# Fitting a nanobody to an acyl carrier protein

The starting design is a 122-residue nanobody (VHH) with no reliably modelled position on its target, an acyl carrier protein from *Cyclobacterium xiamenense*. Every structure and effect here is predicted, with no input from binding measurements.

Target: MGLQRQPMESKFIAIIGYVLELEEQTLELSDRFDAFPEWDSMAQLTLMSELKEKFAFAIEASELRSVETLGELYRRIQAETPKY

Starting nanobody: QVQLQESGGGLVQAGGSLRLSCAVSGSIFRILVTDWYRQAPGKQRELVASLSSSGSTNYADSVKGRFTITRDNAKNTVYLQMNSLKPEDTAVYYCHAFVIEYSAGRSLEDYWGQGTQVTVSS

Predicted complex (target, then binder):
């Protein structure tokens, strides 16, 4: 079911933009988290909270800090999100 | 609070056209993503069309080339133009918006409309 992935990706990018206070069109899945000066401890906690609320996806702070790119995180969310 | 109100549904013969509207109102800071979903009796709700804040669109394969999603930002209204309708398009159509709203500060929220019935007769 490829349809769920398209809305899911747009929602994910929107959440990242919201957390980092950046425009969504400036973000790509290939972007690295460590390239954003806005990616600090507060942003990480905020992202953890939003992912749990919006995707039912739980991740520890230490694990989140080990993620390199936006796409890597997105693929983990896709793998753990039940369809529908 | 943010509210979504669909309109434009109804009964149409196969091959016909309809335009659905979804008016978004309330304490909106920014609309990020707008979508149309549909649900036929006994089936799961499925994505039909999606429109991002950057203007990018995505469509279900079953409607590609027949349906067009657009947004009028001045009116905060999302449209779904449905052409060449088929009986299998019969469903309740729901609009969905992912927004930043003004409620107890700024918050990121999902909102759904109540749905509008589209019935396509053969």
């Amino acid at each position: 079911m490829g349809l769920q992935r398209q809305p899911m990706e747009s929602k994910f990018i929107a959440i990242i933009g919201y957390v980092l206070e950046l425009e969504e069109q400036t973000l790509e899945l290939s972007d690295r988290f460590d390239a954003f000066p806005e990616w600090d401890s507060m942003a990480q906690l905020t992202l953890m909270s939003e992912l749990k609320e919006k995707f039912a996806f739980a991740i520890e702070a230490s694990e989140l800090r080990s993620v390199e790119t936006l796409g890597e995180l997105y693929r983990r969310i896709q793998a753990e999100t039940p369809k529908y | 609070q943010v509210q979504l109100q669909e309109s434009g549904g109804g009964l149409v013969q196969a091959g016909g056209s309809l335009r659905l509207s979804c008016a978004v109102s309330g304490s909106i800071f920014r609309i990020l993503v707008t979508d149309w979903y549909r649900q036929a009796p006994g089936k799961q709700r499925e994505l039909v069309a999606s429109l991002s804040s950057s203007g990018s669109t995505n469509y279900a394969d079953s409607v590609k080339g027949r349906f067009t999603i657009t947004r009028d930002n001045a009116k905060n209204t999302v449209y779904l133009q449905m052409n060449s309708l088929k009986p299998e398009d019969t469903a309740v159509y729901y609009c969905h918006a992912f927004v930043i709203e003004y409620s107890a500060g700024r918050s990121l929220e999902d909102y759904w409309g109540q749905g509008t019935q589209v019935t396509v007769s053969s």

Residues are numbered sequentially along each chain, not by an antibody scheme. Each mutant is built from and compared with the reference, the best design so far.

## 1. Position 98

Q: Which direction does predicted binding move with tyrosine in place of Phe98, in the binder's CDR3 loop?

A: Downward. The mutation only adds a hydroxyl to the ring. Neither version docks convincingly, so contacts cannot explain the decline.

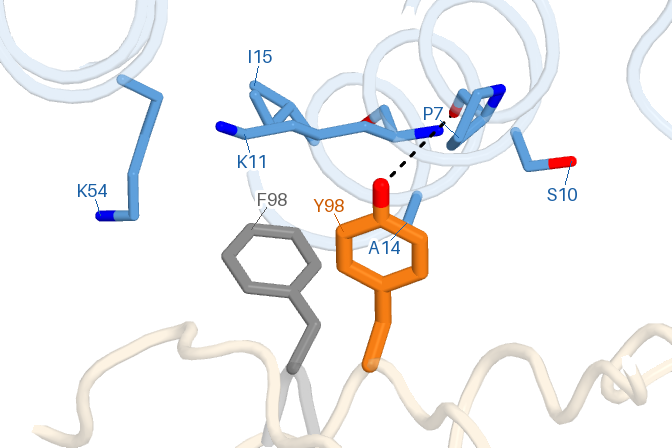
Tyrosine in place of Phe98 near target Lys11, Ala14 and Ile15, with the old side chain gray, the new one orange and target residues blue. Only one of the repeated predictions is pictured each time, with dashes for its possible hydrogen bonds; the text goes by what most predictions agree on, which may be fewer bonds.

## 2. Position 58

Q: Does predicted binding rise with serine in place of Asn58, in CDR2?

A: No, it stays roughly flat. One small polar side chain replaces another, and the placement remains uncertain.

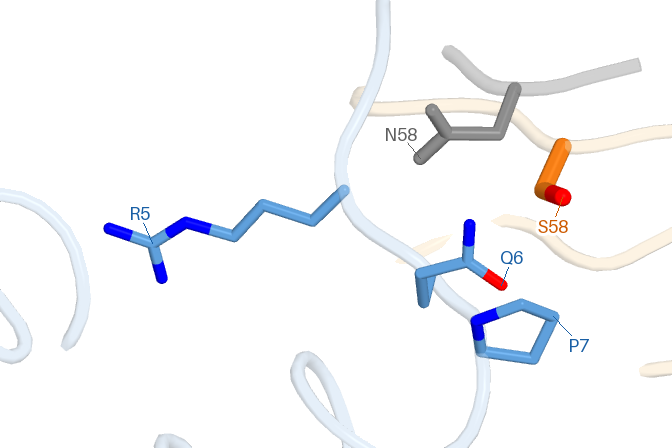
Serine in place of Asn58, with target Arg5, Gln6 and Pro7.

## 3. Positions 32 and 98

Q: How do lysine in place of Leu32 (CDR1) and glutamate in place of Phe98 affect modelled binding?

A: Unfavourably: it suffers. Both mutations trade a hydrophobic side chain for a charge, but without a dependable pose neither can be singled out.

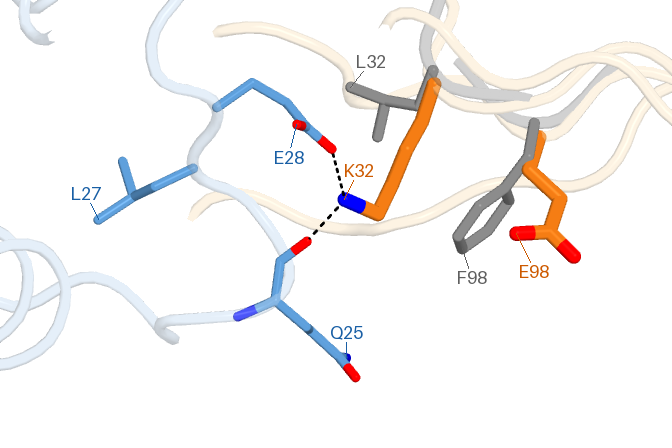
Lysine in place of Leu32 and glutamate in place of Phe98, with target Gln25, Leu27 and Glu28 and the old binder overlaid on the new pose.

## 4. Position 33

Q: Does threonine in place of Val33, in CDR1, weaken the predicted interaction?

A: Yes, it does. Threonine is shaped like valine but has a hydroxyl instead of a methyl. This hints at a preference for nonpolar chemistry, though neither pose is trustworthy.

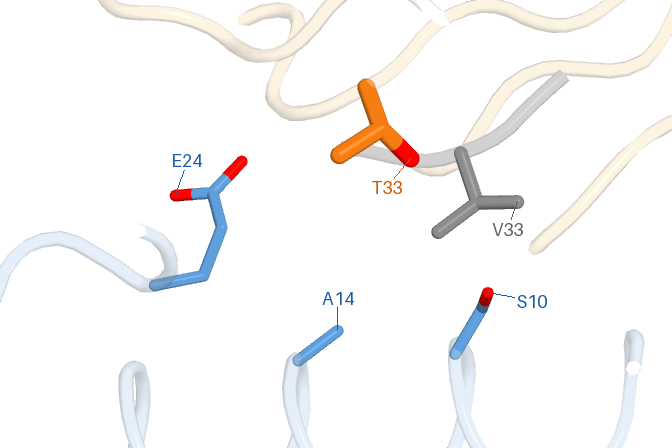
Threonine in place of Val33, with target Ser10, Ala14 and Glu24.

## 5. Position 59

Q: Does lysine in place of Tyr59, in CDR2, strengthen predicted binding?

A: No, it stays about the same. The lysine just grazes the target's Leu3, and the starting design remains the reference.

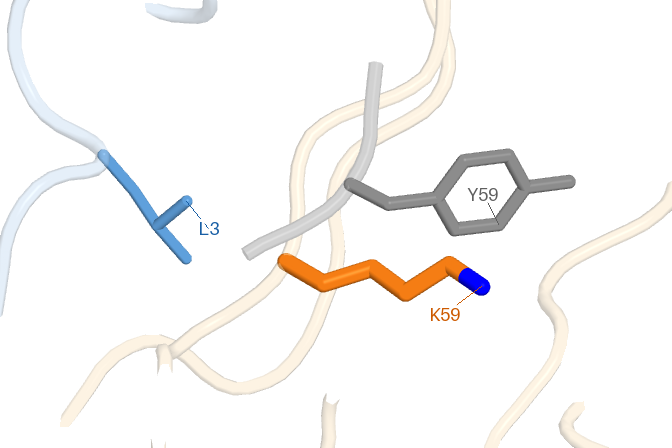
Lysine in place of Tyr59, with target Leu3.

## 6. Position 33

Q: What happens to computed binding with isoleucine in place of Val33?

A: It improves greatly. The binder now settles into a definite pose, with Ile33 against Ser10 and Lys11 on a target helix. The extra carbon probably extends its nonpolar reach, which fits threonine's poorer showing. This mutant becomes the reference.

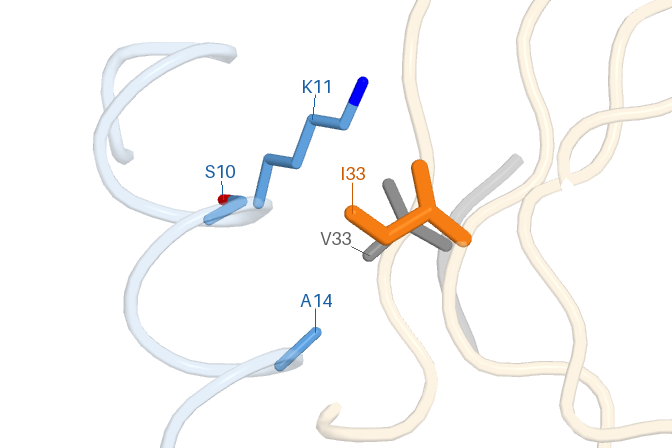
Isoleucine in place of Val33, with target Ser10, Lys11 and Ala14.

## 7. Positions 30 and 32

Q: Which way does predicted binding move with histidine in place of Arg30 and glutamate in place of Leu32, both in CDR1?

A: Sharply downward. Arg30 forms a salt bridge with target Glu23, whereas histidine finds no lasting partner. Glu32 still rests on target Ala14, as leucine does, but brings its negative charge near target Glu24, which may repel it. In CDR3, Leu108 loses target Glu50 and Asp110 loses target Lys11. New contacts from CDR2 apparently fail to compensate.

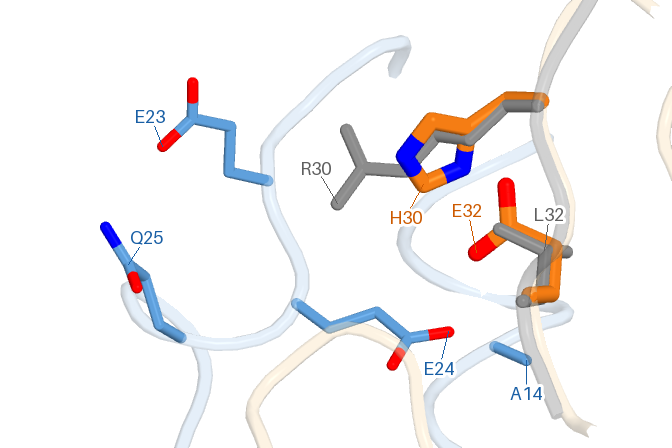
Histidine in place of Arg30 and glutamate in place of Leu32, with target Ala14, Glu23 and Glu24.

## 8. Position 110

Q: Does predicted binding rise with glutamate in place of Asp110, in CDR3?

A: No, it falls steeply. Aspartate pairs with target Lys11, while the glutamate mutant has no reliable pose. The charge is unchanged, so the longer side chain presumably fits badly.

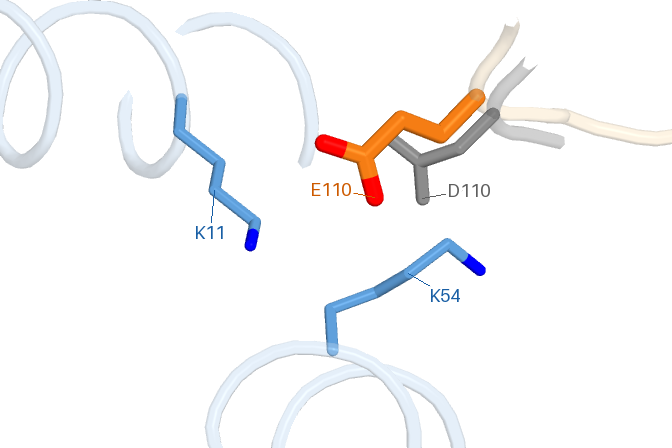
Glutamate in place of Asp110, with target Lys11 and Lys54.

## 9. Position 30

Q: What is the effect of serine in place of Arg30 on modelled binding?

A: Neutral: it is about the same. The salt bridges from Arg30 to target Glu23 and from Asp110 to target Lys11 disappear. Possibly offsetting this, the binder's Arg106 gains contacts with target Tyr18 and Glu21, and its Glu109 is no longer close to the like-charged target Glu53. Arg30 looks dispensable, which casts suspicion on Glu32 in mutant 7 without isolating it. The reference keeps arginine.

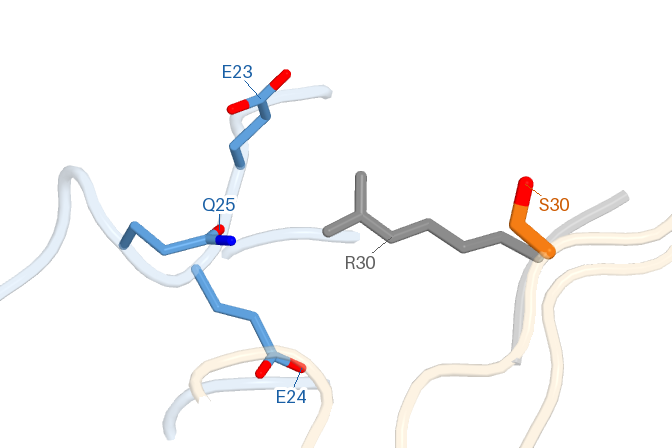
Serine in place of Arg30, with target Glu23, Glu24 and Gln25.

## 10. Positions 52 and 56

Q: Do lysine in place of Ser52 and glutamine in place of Ser56, both in CDR2, weaken the predicted interaction?

A: Yes, they weaken it. Ser52 only brushes target Glu24, and lysine lies against target Ser10 instead of pairing with that acid. Gln56 lacks serine's hydrogen bond to the backbone of target Arg5, and the binder's Ser53 loses its bond to Glu24. Longer side chains may disrupt this loop's close polar fit.

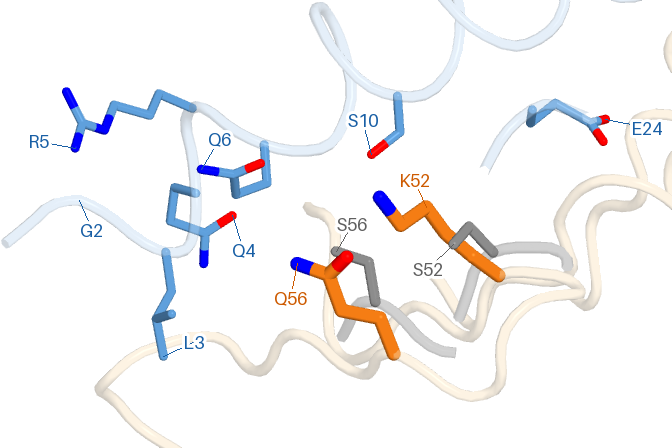
Lysine in place of Ser52 and glutamine in place of Ser56, with target Arg5, Ser10 and Glu24.

## 11. Positions 58 and 106

Q: Do tyrosine in place of Asn58 and threonine in place of Arg106, in CDR3, strengthen predicted binding?

A: Yes, they strengthen it. Asn58 touches target Pro7, while the broader tyrosine covers Gln4 too; aromatic rings often sit well on proline. Thr106 keeps the backbone hydrogen bond to target Tyr18 and adds another bond to that residue. The binder's Tyr59 and Ser56 gain contacts with target Gln4 and Arg5 respectively, although Leu108 loses packing against target Lys54. Either mutation could be responsible, and both enter the reference.

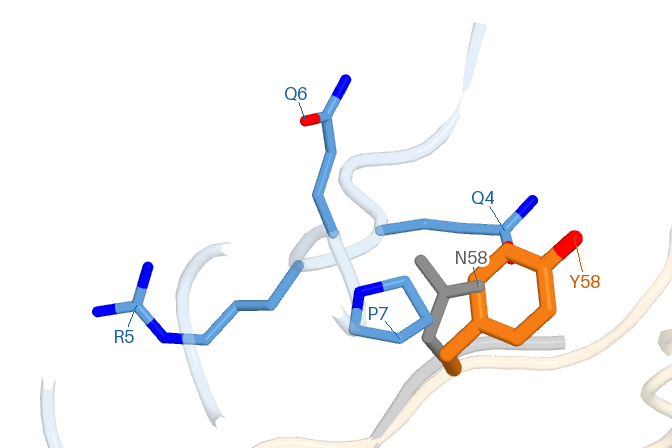
Tyrosine in place of Asn58, with target Gln4, Arg5, Gln6 and Pro7.

## 12. Positions 58 and 108

Q: What happens to computed binding with valine in place of Tyr58 and glutamate in place of Leu108, in CDR3?

A: It gets much weaker, and the pose becomes uncertain. In the reference, Tyr58 covers target Gln4 and Pro7, while Leu108 nestles against target Ile15, Tyr18 and Glu50. Valine offers less surface, and glutamate would put a charge on a largely hydrophobic patch beside another acid. Both could contribute.

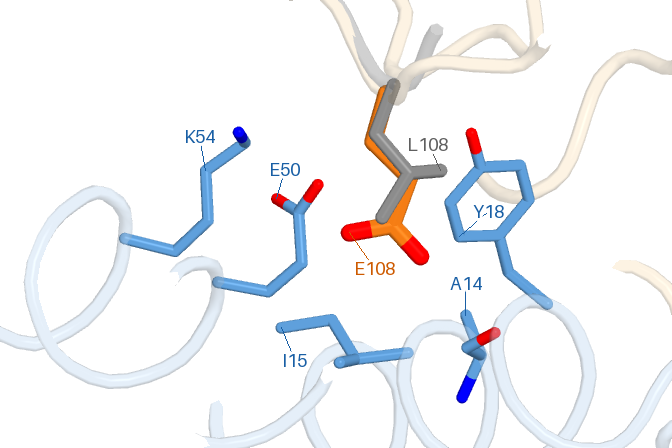
Glutamate in place of Leu108, overlaid on the reference pose, with target Ile15, Tyr18, Glu50 and Lys54.

## 13. Position 98

Q: Which direction does predicted binding move with proline in place of Phe98?

A: Far downward, leaving no dependable pose. The phenyl ring lies against target Lys11, Ala14, Ile15 and Lys54. Proline probably cannot fill that space and may also distort the backbone.

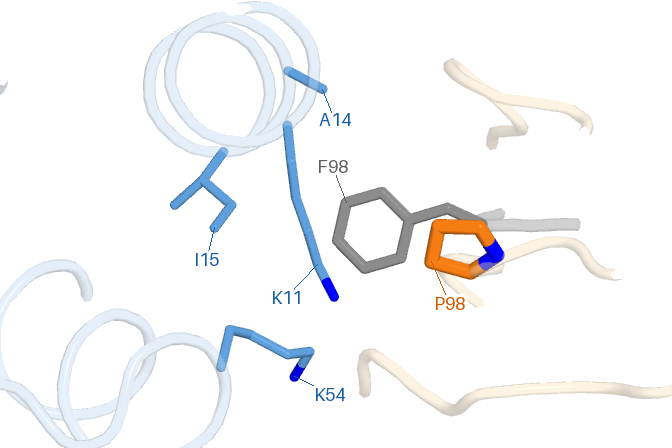
Proline in place of Phe98, overlaid on the reference pose, with target Lys11, Ala14, Ile15 and Lys54.

## 14. Positions 98 and 108

Q: Does predicted binding rise with aspartate in place of Phe98 and tyrosine in place of Leu108?

A: No, it falls a long way. Asp98 forms a salt bridge with target Lys11, but Asp110 loses its own, and the phenyl ring's packing is gone. Tyr108 keeps much of leucine's footprint, while Thr106 loses a hydrogen bond to target Tyr18. The missing ring is a likely cause, though the mutations are not separated.

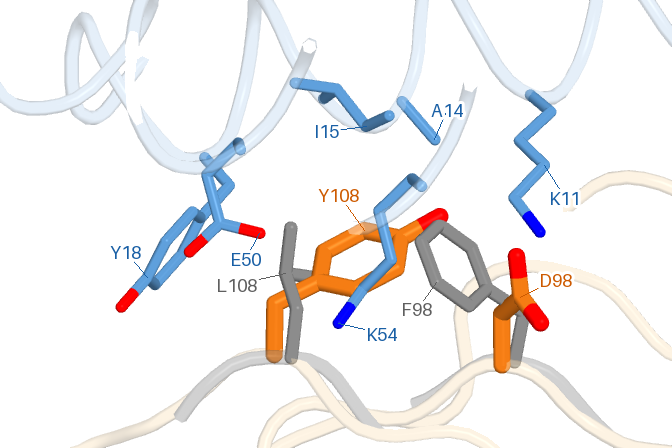
Aspartate in place of Phe98 and tyrosine in place of Leu108, with target Lys11, Ile15, Tyr18 and Lys54.

## 15. Position 98

Q: How does lysine in place of Phe98 affect modelled binding?

A: Very unfavourably, and the binder no longer docks convincingly. Lysine removes the flat hydrophobic surface and would bring positive charge near target Lys11 and Lys54, where repulsion is plausible.

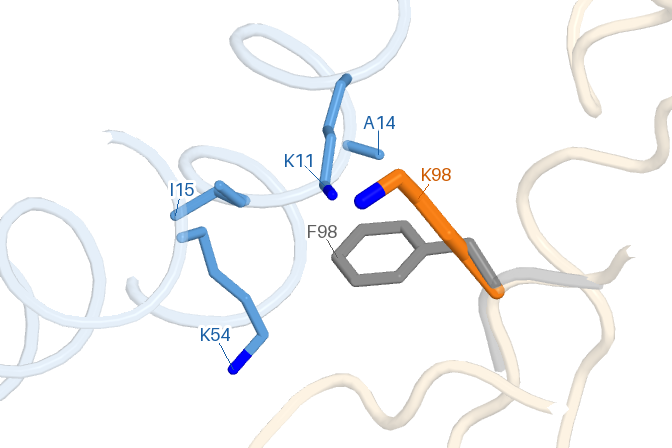
Lysine in place of Phe98, overlaid on the reference pose, with target Lys11, Ala14, Ile15 and Lys54.

## 16. Positions 54 and 98

Q: Do arginine in place of Ser54 (CDR2) and asparagine in place of Phe98 weaken the predicted interaction?

A: Yes, severely, and no clear pose survives. Ser54 sits against target Gln25, where arginine may be too bulky. Losing Phe98's packing could also suffice, given the other mutants there.

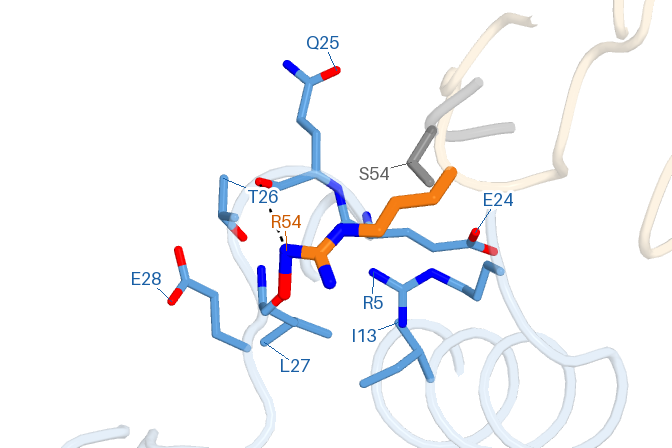
Arginine in place of Ser54, with target Glu24, Gln25 and Thr26.

## 17. Position 52

Q: Does threonine in place of Ser52 strengthen predicted binding?

A: Yes, it strengthens it. Serine makes only glancing contact with target Ser10 in the reference, whereas threonine hydrogen-bonds to target Glu24. The binder's Ser54 also gains hydrogen bonds and packing with Glu24, although Ser56 stops packing against target Arg5. The added methyl may orient the hydroxyl and steady the loop. This mutant becomes the reference.

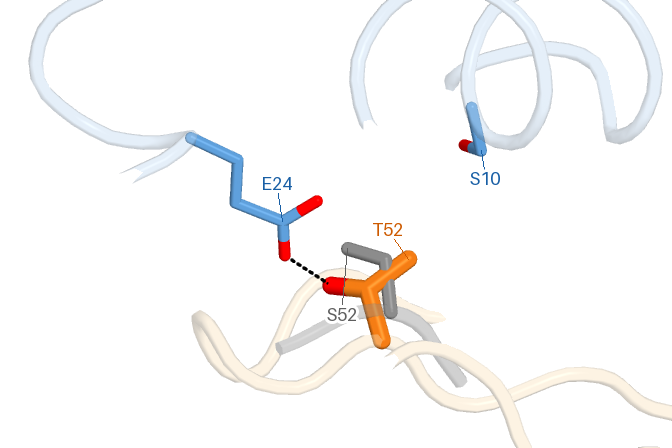
Threonine in place of Ser52, with target Ser10 and Glu24.

## What the predictions favour

The best design carries Ile33, Thr52, Tyr58 and Thr106. It has a confidently modelled interface and is predicted to bind far better than the start.

Final nanobody: QVQLQESGGGLVQAGGSLRLSCAVSGSIFRILITDWYRQAPGKQRELVASLTSSGSTYYADSVKGRFTITRDNAKNTVYLQMNSLKPEDTAVYYCHAFVIEYSAGTSLEDYWGQGTQVTVSS

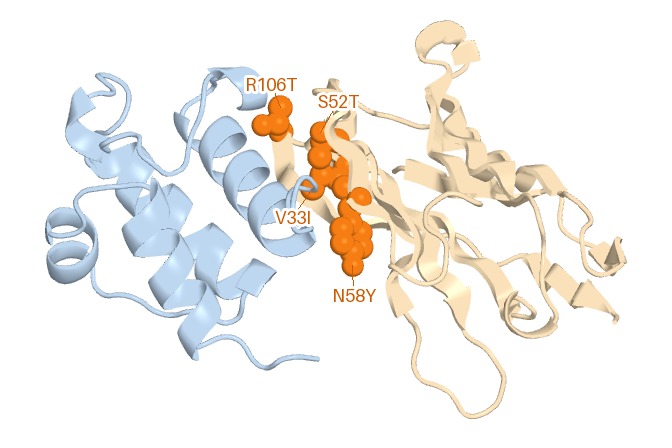
The final complex, with the target pale blue, the binder pale orange and side chains that differ from the start as orange spheres.

The predictions favour hydrophobic cover along the target helix from Ser10 to Tyr18, supplied by the binder's Leu32, Ile33, Phe98, Ile100 and Leu108. Ile33 brings the large gain, and every mutant that replaces Phe98 fares worse, even with tyrosine.

Around that core, they favour small hydroxyl side chains at binder positions 52 to 54 facing target Glu24. Tyr58 over target Pro7 and Thr106 beside target Tyr18 are supported as a pair. Near target Lys11, aspartate suits position 110, while Arg30's salt bridge appears optional.

The changes to avoid are polar, charged or proline replacements at 98, threonine at 33 and a longer acid at 110. On evidence from paired mutations only, the predictions also disfavour charges at 32 or 108 and long side chains at 52, 54 or 56.